# Reading the interface between a minibinder and a glutaredoxin

The target, a glutaredoxin family protein from Candidatus Saccharibacteria: MDDQTSHRDDQNNQDDQDNQVIIYSAAWCAYCKTEKEYLDKLGVKYTVRDIDEDEGAMDELLAKVGDKSSSIPVTDIDGVIIRGFNRTKIDAALKEKGLIG

The starting design, a 93-residue minibinder: QSEKEKKLEKQLEEYAKKHGADYELEKNKDGNYLAMMFRRPKSKSIGLVIYDIKEDKLVLALLFKEDVKLISSDGKSFTFEDKKGNKITIYRQ

Structure prediction before any mutation:
């Protein structure tokens, strides 16, 4: 019995609540799709916050970047905030946080 | 106006209709970039995409908390101005 989950709980286990990687995304953002595909390839689990669909997601993104504007995607890797799809910074943060080898 | 530019405009128009958003198109002064700005209902923020006409691809997706207009670009960055006259520069990835 998973304590925080929907009807697909086994596939969405405790990692979603303990998920240390959040992607702030929008449907019209091509690099957002590219980043998700990249993280999928790496086997990295992440949560997607849609700035158009998810209430509060835009304000949360802007608070994390400390600005009134930002490129998207924005990726939060256990507190390391990365603007845009920057593979070098994403890889470094994932390695630092032990999410890849 | 290229066929890819027309297709992009149609895609953004369809997005705007789906979400009840208004949109505007603006080229930079050199004509190398197309900015599509749109507002979503119930949101005070602006979604914006930058299309590189020569490379025929989307190069940037941006979120602004308030209305802005594109005032310049130099191929590596884009400068916007808010209603108070403040300048915001966003660098191309």
């Amino acid at each position: 019995m998973d304590d925080q989950t929907s009807h697909r709980d086994d596939q969405n286990n405790q990692d979603d609540q303990d998920n240390q990687v959040i992607i702030y995304s929008a449907a019209w953002c091509a690099y957002c799709k590219t980043e998700k595909e990249y993280l999928d390839k790496l086997g990295v689990k992440y949560t997607v916050r849609d700035i158009d669909e998810d209430e509060g997601a835009m304000d949360e993104l802007l608070a994390k970047v400390g600005d009134k504007s930002s490129s998207i995607p924005v990726t939060d890797i256990d507190g390391v905030i990365i603007r845009g799809f920057n593979r070098t910074k994403i890889d470094a943060a994932l390695k630092e946080k032990g999410l890849i080898g | 106006q290229s066929e890819k530019e027309k297709k992009l405009e149609k895609q953004l128009e369809e997005y705007a209709k789906k979400h009840g958003a208004d949109y505007e198109l603006e080229k930079n002064k050199d004509g190398n970039y197309l900015a599509m700005m749109f507002r979503r209902p119930k949101s005070k923020s602006i979604g914006l995409v930058i299309y590189d006409i020569k490379e025929d691809k989307l190069v940037l997706a941006l979120l602004f908390k308030e209305d802005v207009k594109l005032i310049s670009s130099d191929g590596k960055s884009f400068t916007f101005e808010d209603k108070k006259g403040n300048k915001i520069t966003i660098y191309r990835q």

The binder's fourth strand runs alongside target residues 68 to 72, joined to them by backbone hydrogen bonds. Nearby, the target offers the aromatic ring of Trp28, a hydrophobic patch around Ile51 and Met58, and the acidic side chains of Asp52 and Asp59.

All structures and binding effects described here come from computational prediction rather than measurement. Each candidate makes one substitution in the running best and is compared with it, and only improvements are carried forward.

## The interface rim and target Trp28

The first candidate is K65N. Binder Lys65, in the loop after the fourth strand, forms a salt bridge with target Asp59, rests against target Leu62 and Lys68, and shares a backbone hydrogen bond with the latter. The modelled interface deteriorates. The variant cannot be placed reliably on the target, so its contacts are unknown, though asparagine may be too short and polar to cover this surface.

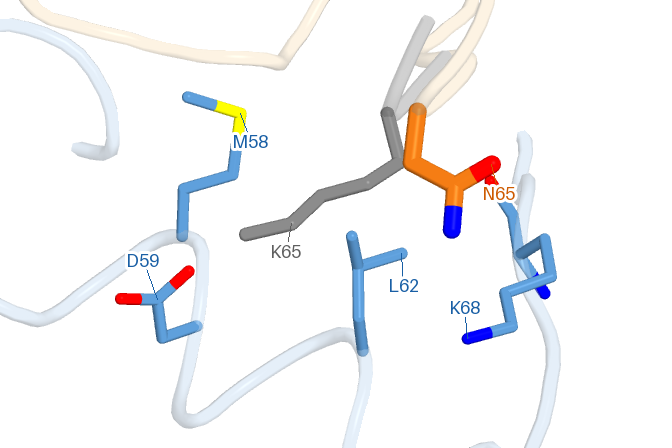
K65N beside target Met58, Asp59, Leu62 and Lys68, with the old side chain gray, the new one orange and target residues blue. Dashes in these pictures mark polar contacts in a single prediction; the text follows the consensus of the predictions, so the two can differ.

F38L changes a phenylalanine on the binder's second strand that lies against target Trp28. The substitution is predicted to stabilize the complex and enters the running best. Leu38 has no consistent target contact at this stage, so contacts do not explain the gain. One possibility is that a smaller side chain eases crowding around the tryptophan.

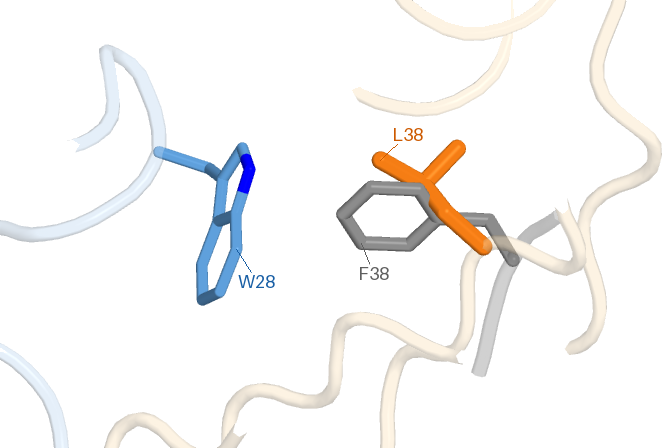
F38L shown with target Trp28.

S43F puts an aromatic ring in place of a binder loop serine that only grazes target Met58. Predicted stability is essentially unchanged, and serine stays. Phe43 merely brushes target Asp52 and Met58, suggesting that it lies too far out to bury much surface.

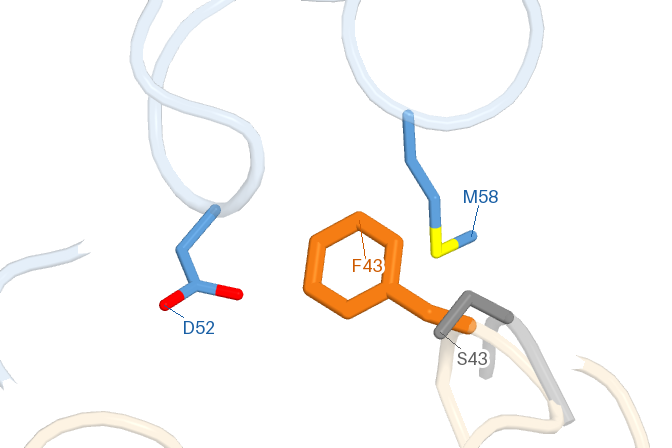
S43F near target Asp52 and Met58.

## The fourth strand and its adjoining loop

A61E introduces a charged side chain on the fourth strand. Binder Ala61 touches target Trp28 and Cys29, and its backbone pairs with that of target Ile72. The modelled interface improves greatly, making this candidate the running best.

Glu61 keeps the pairing, lies against target Cys29, Ala30 and Tyr31, and hydrogen-bonds to the backbone of Ala30 and Tyr31. These residues begin a helix, where backbone NH groups lack their usual partners and welcome a carboxylate. Capping them probably accounts for much of the gain. Elsewhere, binder Leu12 and Leu38 now meet target Trp28 and binder Leu58 meets target Tyr31, while binder Leu63 loses touch with target Leu62 and Ile72.

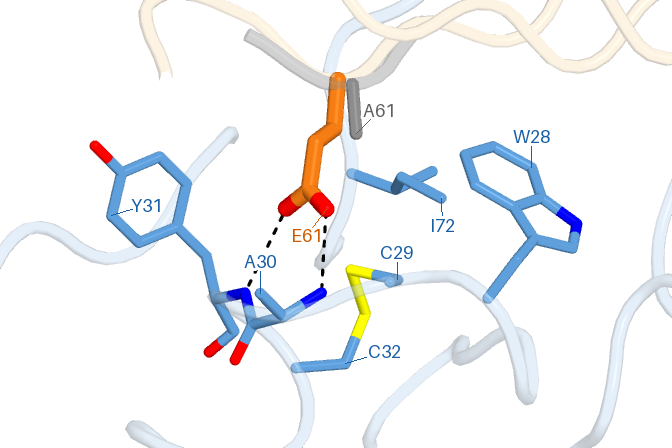
A61E among target Trp28, Cys29, Ala30, Tyr31, Cys32 and Ile72.

L63I moves the branch point of binder Leu63, which sits against target Ile51 and Met58 and pairs with the backbone of target Ser70. The modelled interface holds level, so leucine remains. Ile63 preserves those interactions and also nestles against target Trp28, Leu62, Ser70 and Ile72. The two isomers may bury similar surface despite the longer list of neighbours.

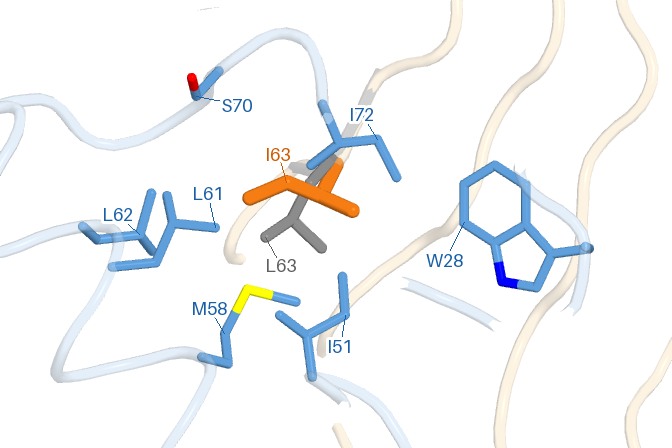
L63I with target Trp28, Ile51, Met58, Leu62, Ser70 and Ile72.

E61T replaces the binder glutamate that bonds to the backbone of target Ala30 and Tyr31. This is predicted to destabilize the complex. Thr61 touches target Trp28, Cys29 and Ile72 and keeps the strand pairing, but the bonds to the helix disappear, as does one between binder His19 and target Glu53. Threonine is polar, yet it probably lacks the reach and charge to cap the helix.

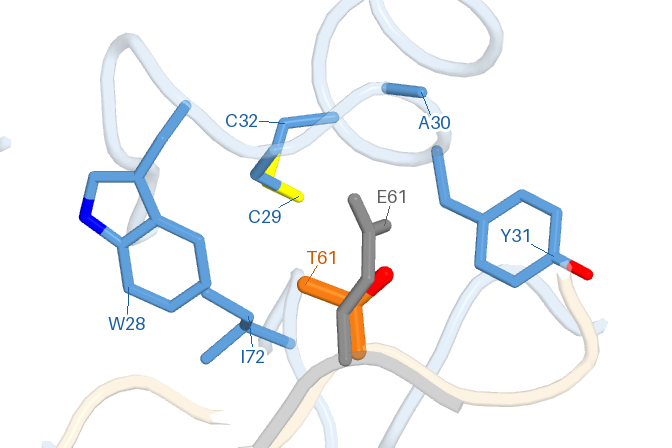
E61T beside target residues Trp28 to Cys32 and Ile72.

E61L exchanges the same helix-capping glutamate for a hydrophobic residue of similar size. Here the modelled interface deteriorates sharply, and no trustworthy binding arrangement emerges. Leucine's side chain cannot accept hydrogen bonds, so it may shield the target's NH groups from water without giving them a partner.

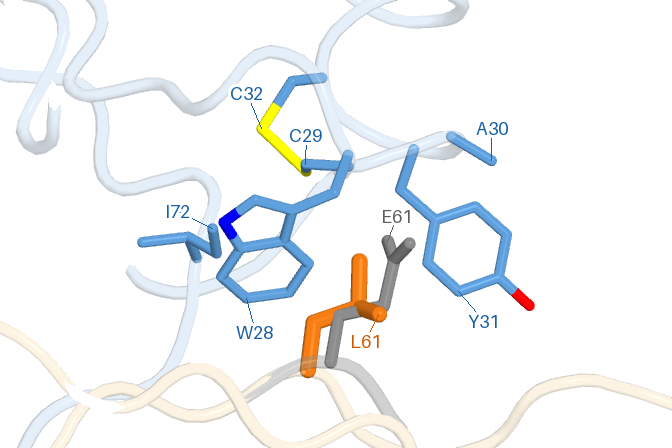
E61L with target Cys29, Ala30, Tyr31 and Ile72.

E61P substitutes proline for binder Glu61, whose backbone pairs with target Ile72 while its side chain meets the helix. The prediction is a strongly destabilized complex, and glutamate stays. There is again no dependable model to inspect. Proline lacks both a carboxylate and a backbone NH, so it plausibly disrupts the cap and the pairing together.

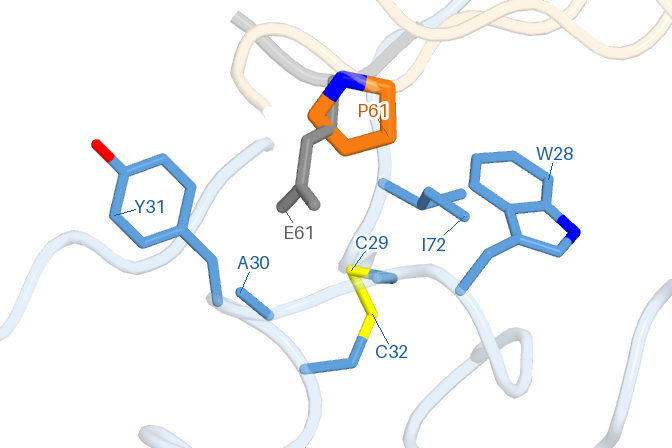
E61P near target Cys29, Ala30, Tyr31 and Ile72.

K65M removes the charge of binder Lys65, which currently bridges to target Asp59, touches target Leu62 and bonds to the backbone of target Lys68. Predicted stability hardly moves, and lysine is retained. Met65 keeps the backbone bond and leans on target Leu62 and Lys68, so its long chain may compensate for the missing salt bridge in this setting. Other contacts trade off: binder Leu63 gains target Trp28 and Ile72, while binder Leu12, His19 and Ser45 lose target Trp28, Glu53 and Met58, respectively.

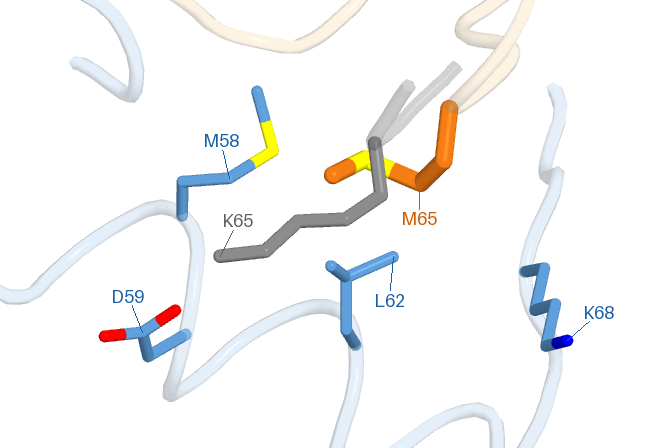
K65M beside target Met58, Asp59, Leu62 and Lys68.

L58Y enlarges binder Leu58, a fourth-strand residue that rests against target Tyr31 and hydrogen-bonds to it through its own backbone. The modelled interface deteriorates severely. Tyr58 keeps the bond but lies against target Ala30 instead, and binder Leu12 loses target Trp28. The larger ring probably cannot fit against the target tyrosine as leucine does.

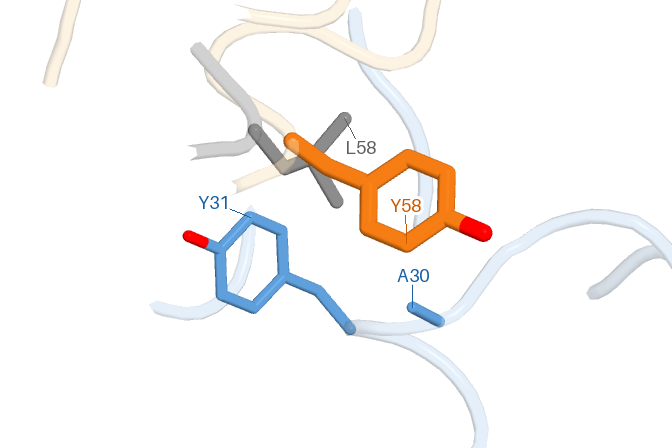
L58Y with target Ala30 and Tyr31.

## Around target Asp52

R40M alters binder Arg40, which reaches from the second strand to form a salt bridge with target Asp52. The modelled interface is about as good as before, and arginine stays. Met40 contacts target Trp28 and Asp52, binder His19 gains target Ala27 and Trp28, and binder Ser43 hydrogen-bonds to the aspartate. In exchange, binder Tyr15 loses its bond to that aspartate and its contact with target Ala27, and binder Leu12 leaves target Trp28. The gains and losses appear to cancel.

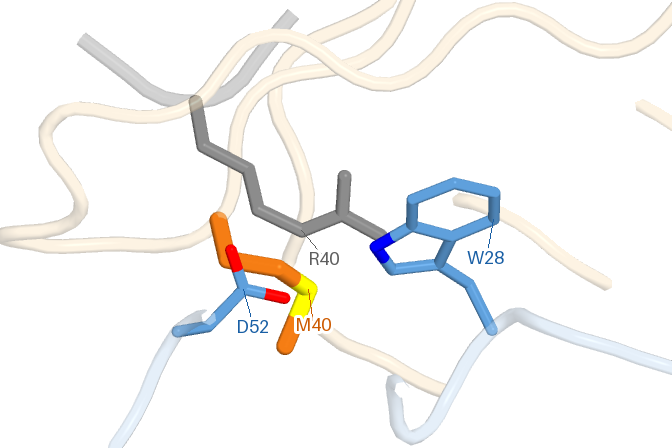
R40M with target Trp28 and Asp52, the old binder superimposed on the new pose.

A21M lengthens binder Ala21, a loop residue with no consistent contact across the interface. This candidate is predicted to stabilize the complex and becomes the running best. Met21 reaches target Asp52 and lies against it. The flexible side chain likely adds buried surface at the rim while leaving room for the aspartate's polar partners.

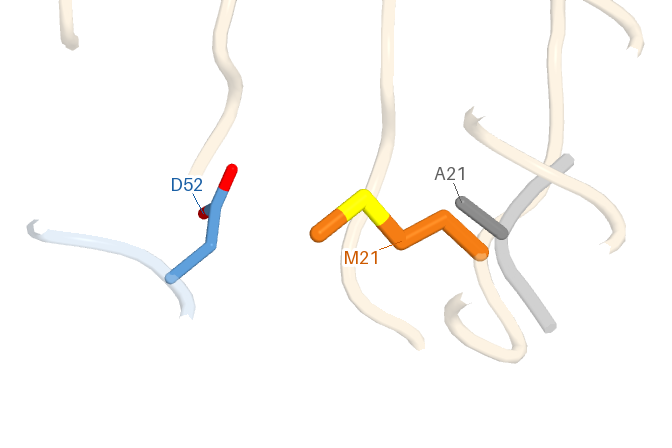
A21M shown with target Asp52.

## The paired strands and the surface near target Met58

L62N makes a fourth-strand position polar, replacing binder Leu62, which touches target Ser71. The modelled interface neither improves nor deteriorates appreciably, so the running best stands. Asn62 keeps that contact and hydrogen-bonds to the backbone of target Ser70 and Ser71, while binder Gln93 meets target Tyr31. The new bonds may only repay the cost of removing water from these polar groups.

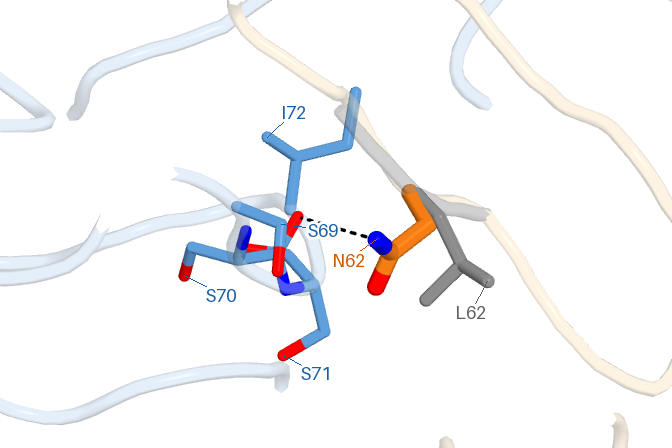
L62N alongside target Ser69, Ser70, Ser71 and Ile72.

K65M now comes up in a design containing Met21. In this model, binder Lys65 lies against target Leu62 and Lys68 and makes its backbone bond, with no salt bridge. This time the substitution is predicted to destabilize the complex greatly.

Met65 has the same partners as lysine, so local contacts do not explain the result. Farther away, binder Leu12 loses target Trp28 and binder Leu58 no longer rests against target Tyr31, although binder Leu63 gains target Ile72. The binder may sit slightly differently as a whole. A substitution tolerated in one background can thus be costly in a close relative.

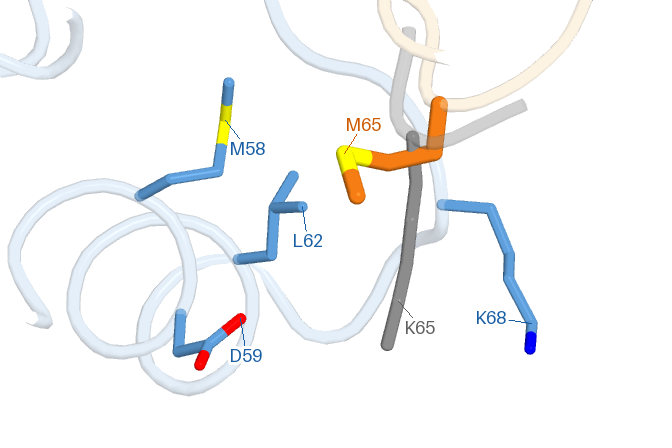
K65M in the Met21 design, with target Met58, Asp59, Leu62 and Lys68.

R40L replaces binder Arg40, which now touches target Met58 as well as pairing with target Asp52. With leucine, the modelled interface deteriorates. Leu40 makes no lasting contact with the target. Since uncharged methionine is tolerated in the earlier background, the likely problem is that leucine gives up the salt bridge and is too short to offer anything in return.

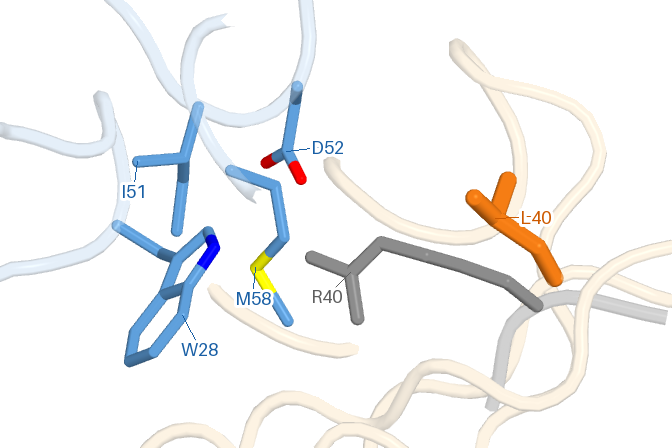
R40L near target Trp28, Ile51, Asp52 and Met58.

K65R keeps the positive charge where binder Lys65 lies along target Leu62 and Lys68. The complex is predicted to be about equally stable, and lysine remains. Arg65 preserves those contacts and the backbone bond, and adds a salt bridge to target Asp59. That bridge may be worth little at the rim, where water competes for both charges.

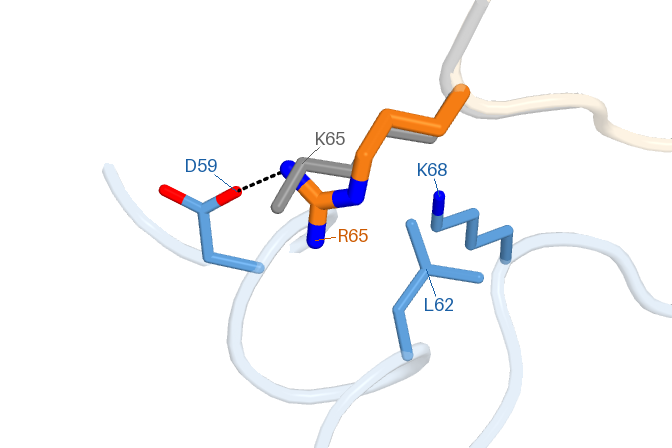
K65R beside target Asp59, Leu62 and Lys68.

L62A trims binder Leu62, the neighbour of target Ser71, to a methyl side chain. The modelled interface improves, and the substitution is carried forward. Ala62 only skims target Trp28, Ser70, Ser71 and Ile72, but the binder's terminal Gln93 now contacts target Tyr31 and Phe85 and hydrogen-bonds to the latter's backbone. Removing bulk may let the binder settle in a way that neither leucine nor asparagine fully allows.

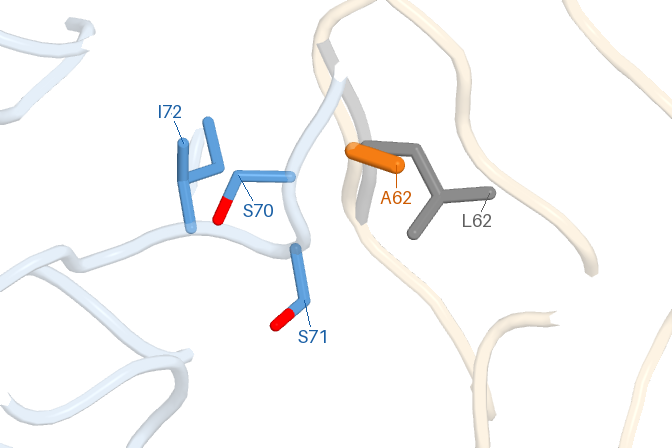
L62A alongside target Ser70, Ser71 and Ile72.

L63V shortens binder Leu63, now surrounded by target Ile51, Met58, Leu61, Leu62 and Ile72 and still paired with target Ser70. Predicted stability is much the same, so leucine is kept. Val63 trades target Leu62 for Trp28 and retains the rest, while binder Ser45 loses target Met58. As with isoleucine, the patch seems to accept a branched hydrophobic residue without demanding one exact shape.

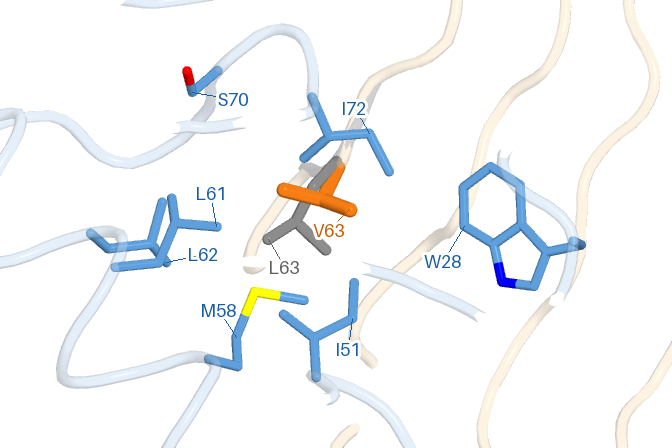
L63V among target Trp28, Ile51, Met58, Leu61, Leu62, Ser70 and Ile72.

## The whole interface

The best design overall combines F38L, A61E, A21M and L62A, and its modelled interface is confidently predicted and greatly improved over the start.

Its sequence: QSEKEKKLEKQLEEYAKKHGMDYELEKNKDGNYLAMMLRRPKSKSIGLVIYDIKEDKLVLEALFKEDVKLISSDGKSFTFEDKKGNKITIYRQ

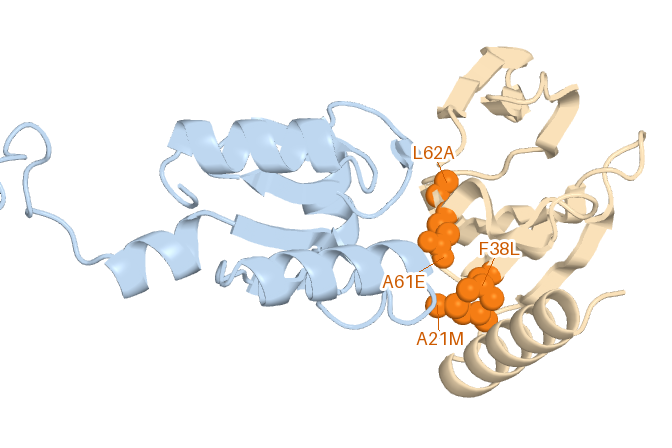
The final complex, with the target pale blue, the binder pale orange and side chains that differ from the start as orange spheres.

The predictions favor a binder strand that pairs with the backbone of target Ser70 and Ile72 and presents glutamate at position 61 to the helix beginning at target Ala30 and Tyr31. On that strand, they favor leucine at 58, a small residue such as alanine at 62, and leucine, isoleucine or valine at 63 for the hydrophobic patch.

Around this core, binder Leu12, Tyr15, Leu38 and Val49 gather against target Trp28, with leucine preferred to phenylalanine at 38. Target Asp52 is best served in the models by side chains long enough to reach it, such as binder Met21 and Arg40. At binder position 65, lysine or arginine is the safer choice, since methionine's effect depends on the background.

The predictions argue against alanine, threonine and especially leucine or proline at binder position 61, and against tyrosine at 58, leucine at 40 and asparagine at 65. They give no reward for an aromatic ring at 43 or for asparagine's extra hydrogen bonds at 62, so added contacts alone are a poor guide to predicted stability.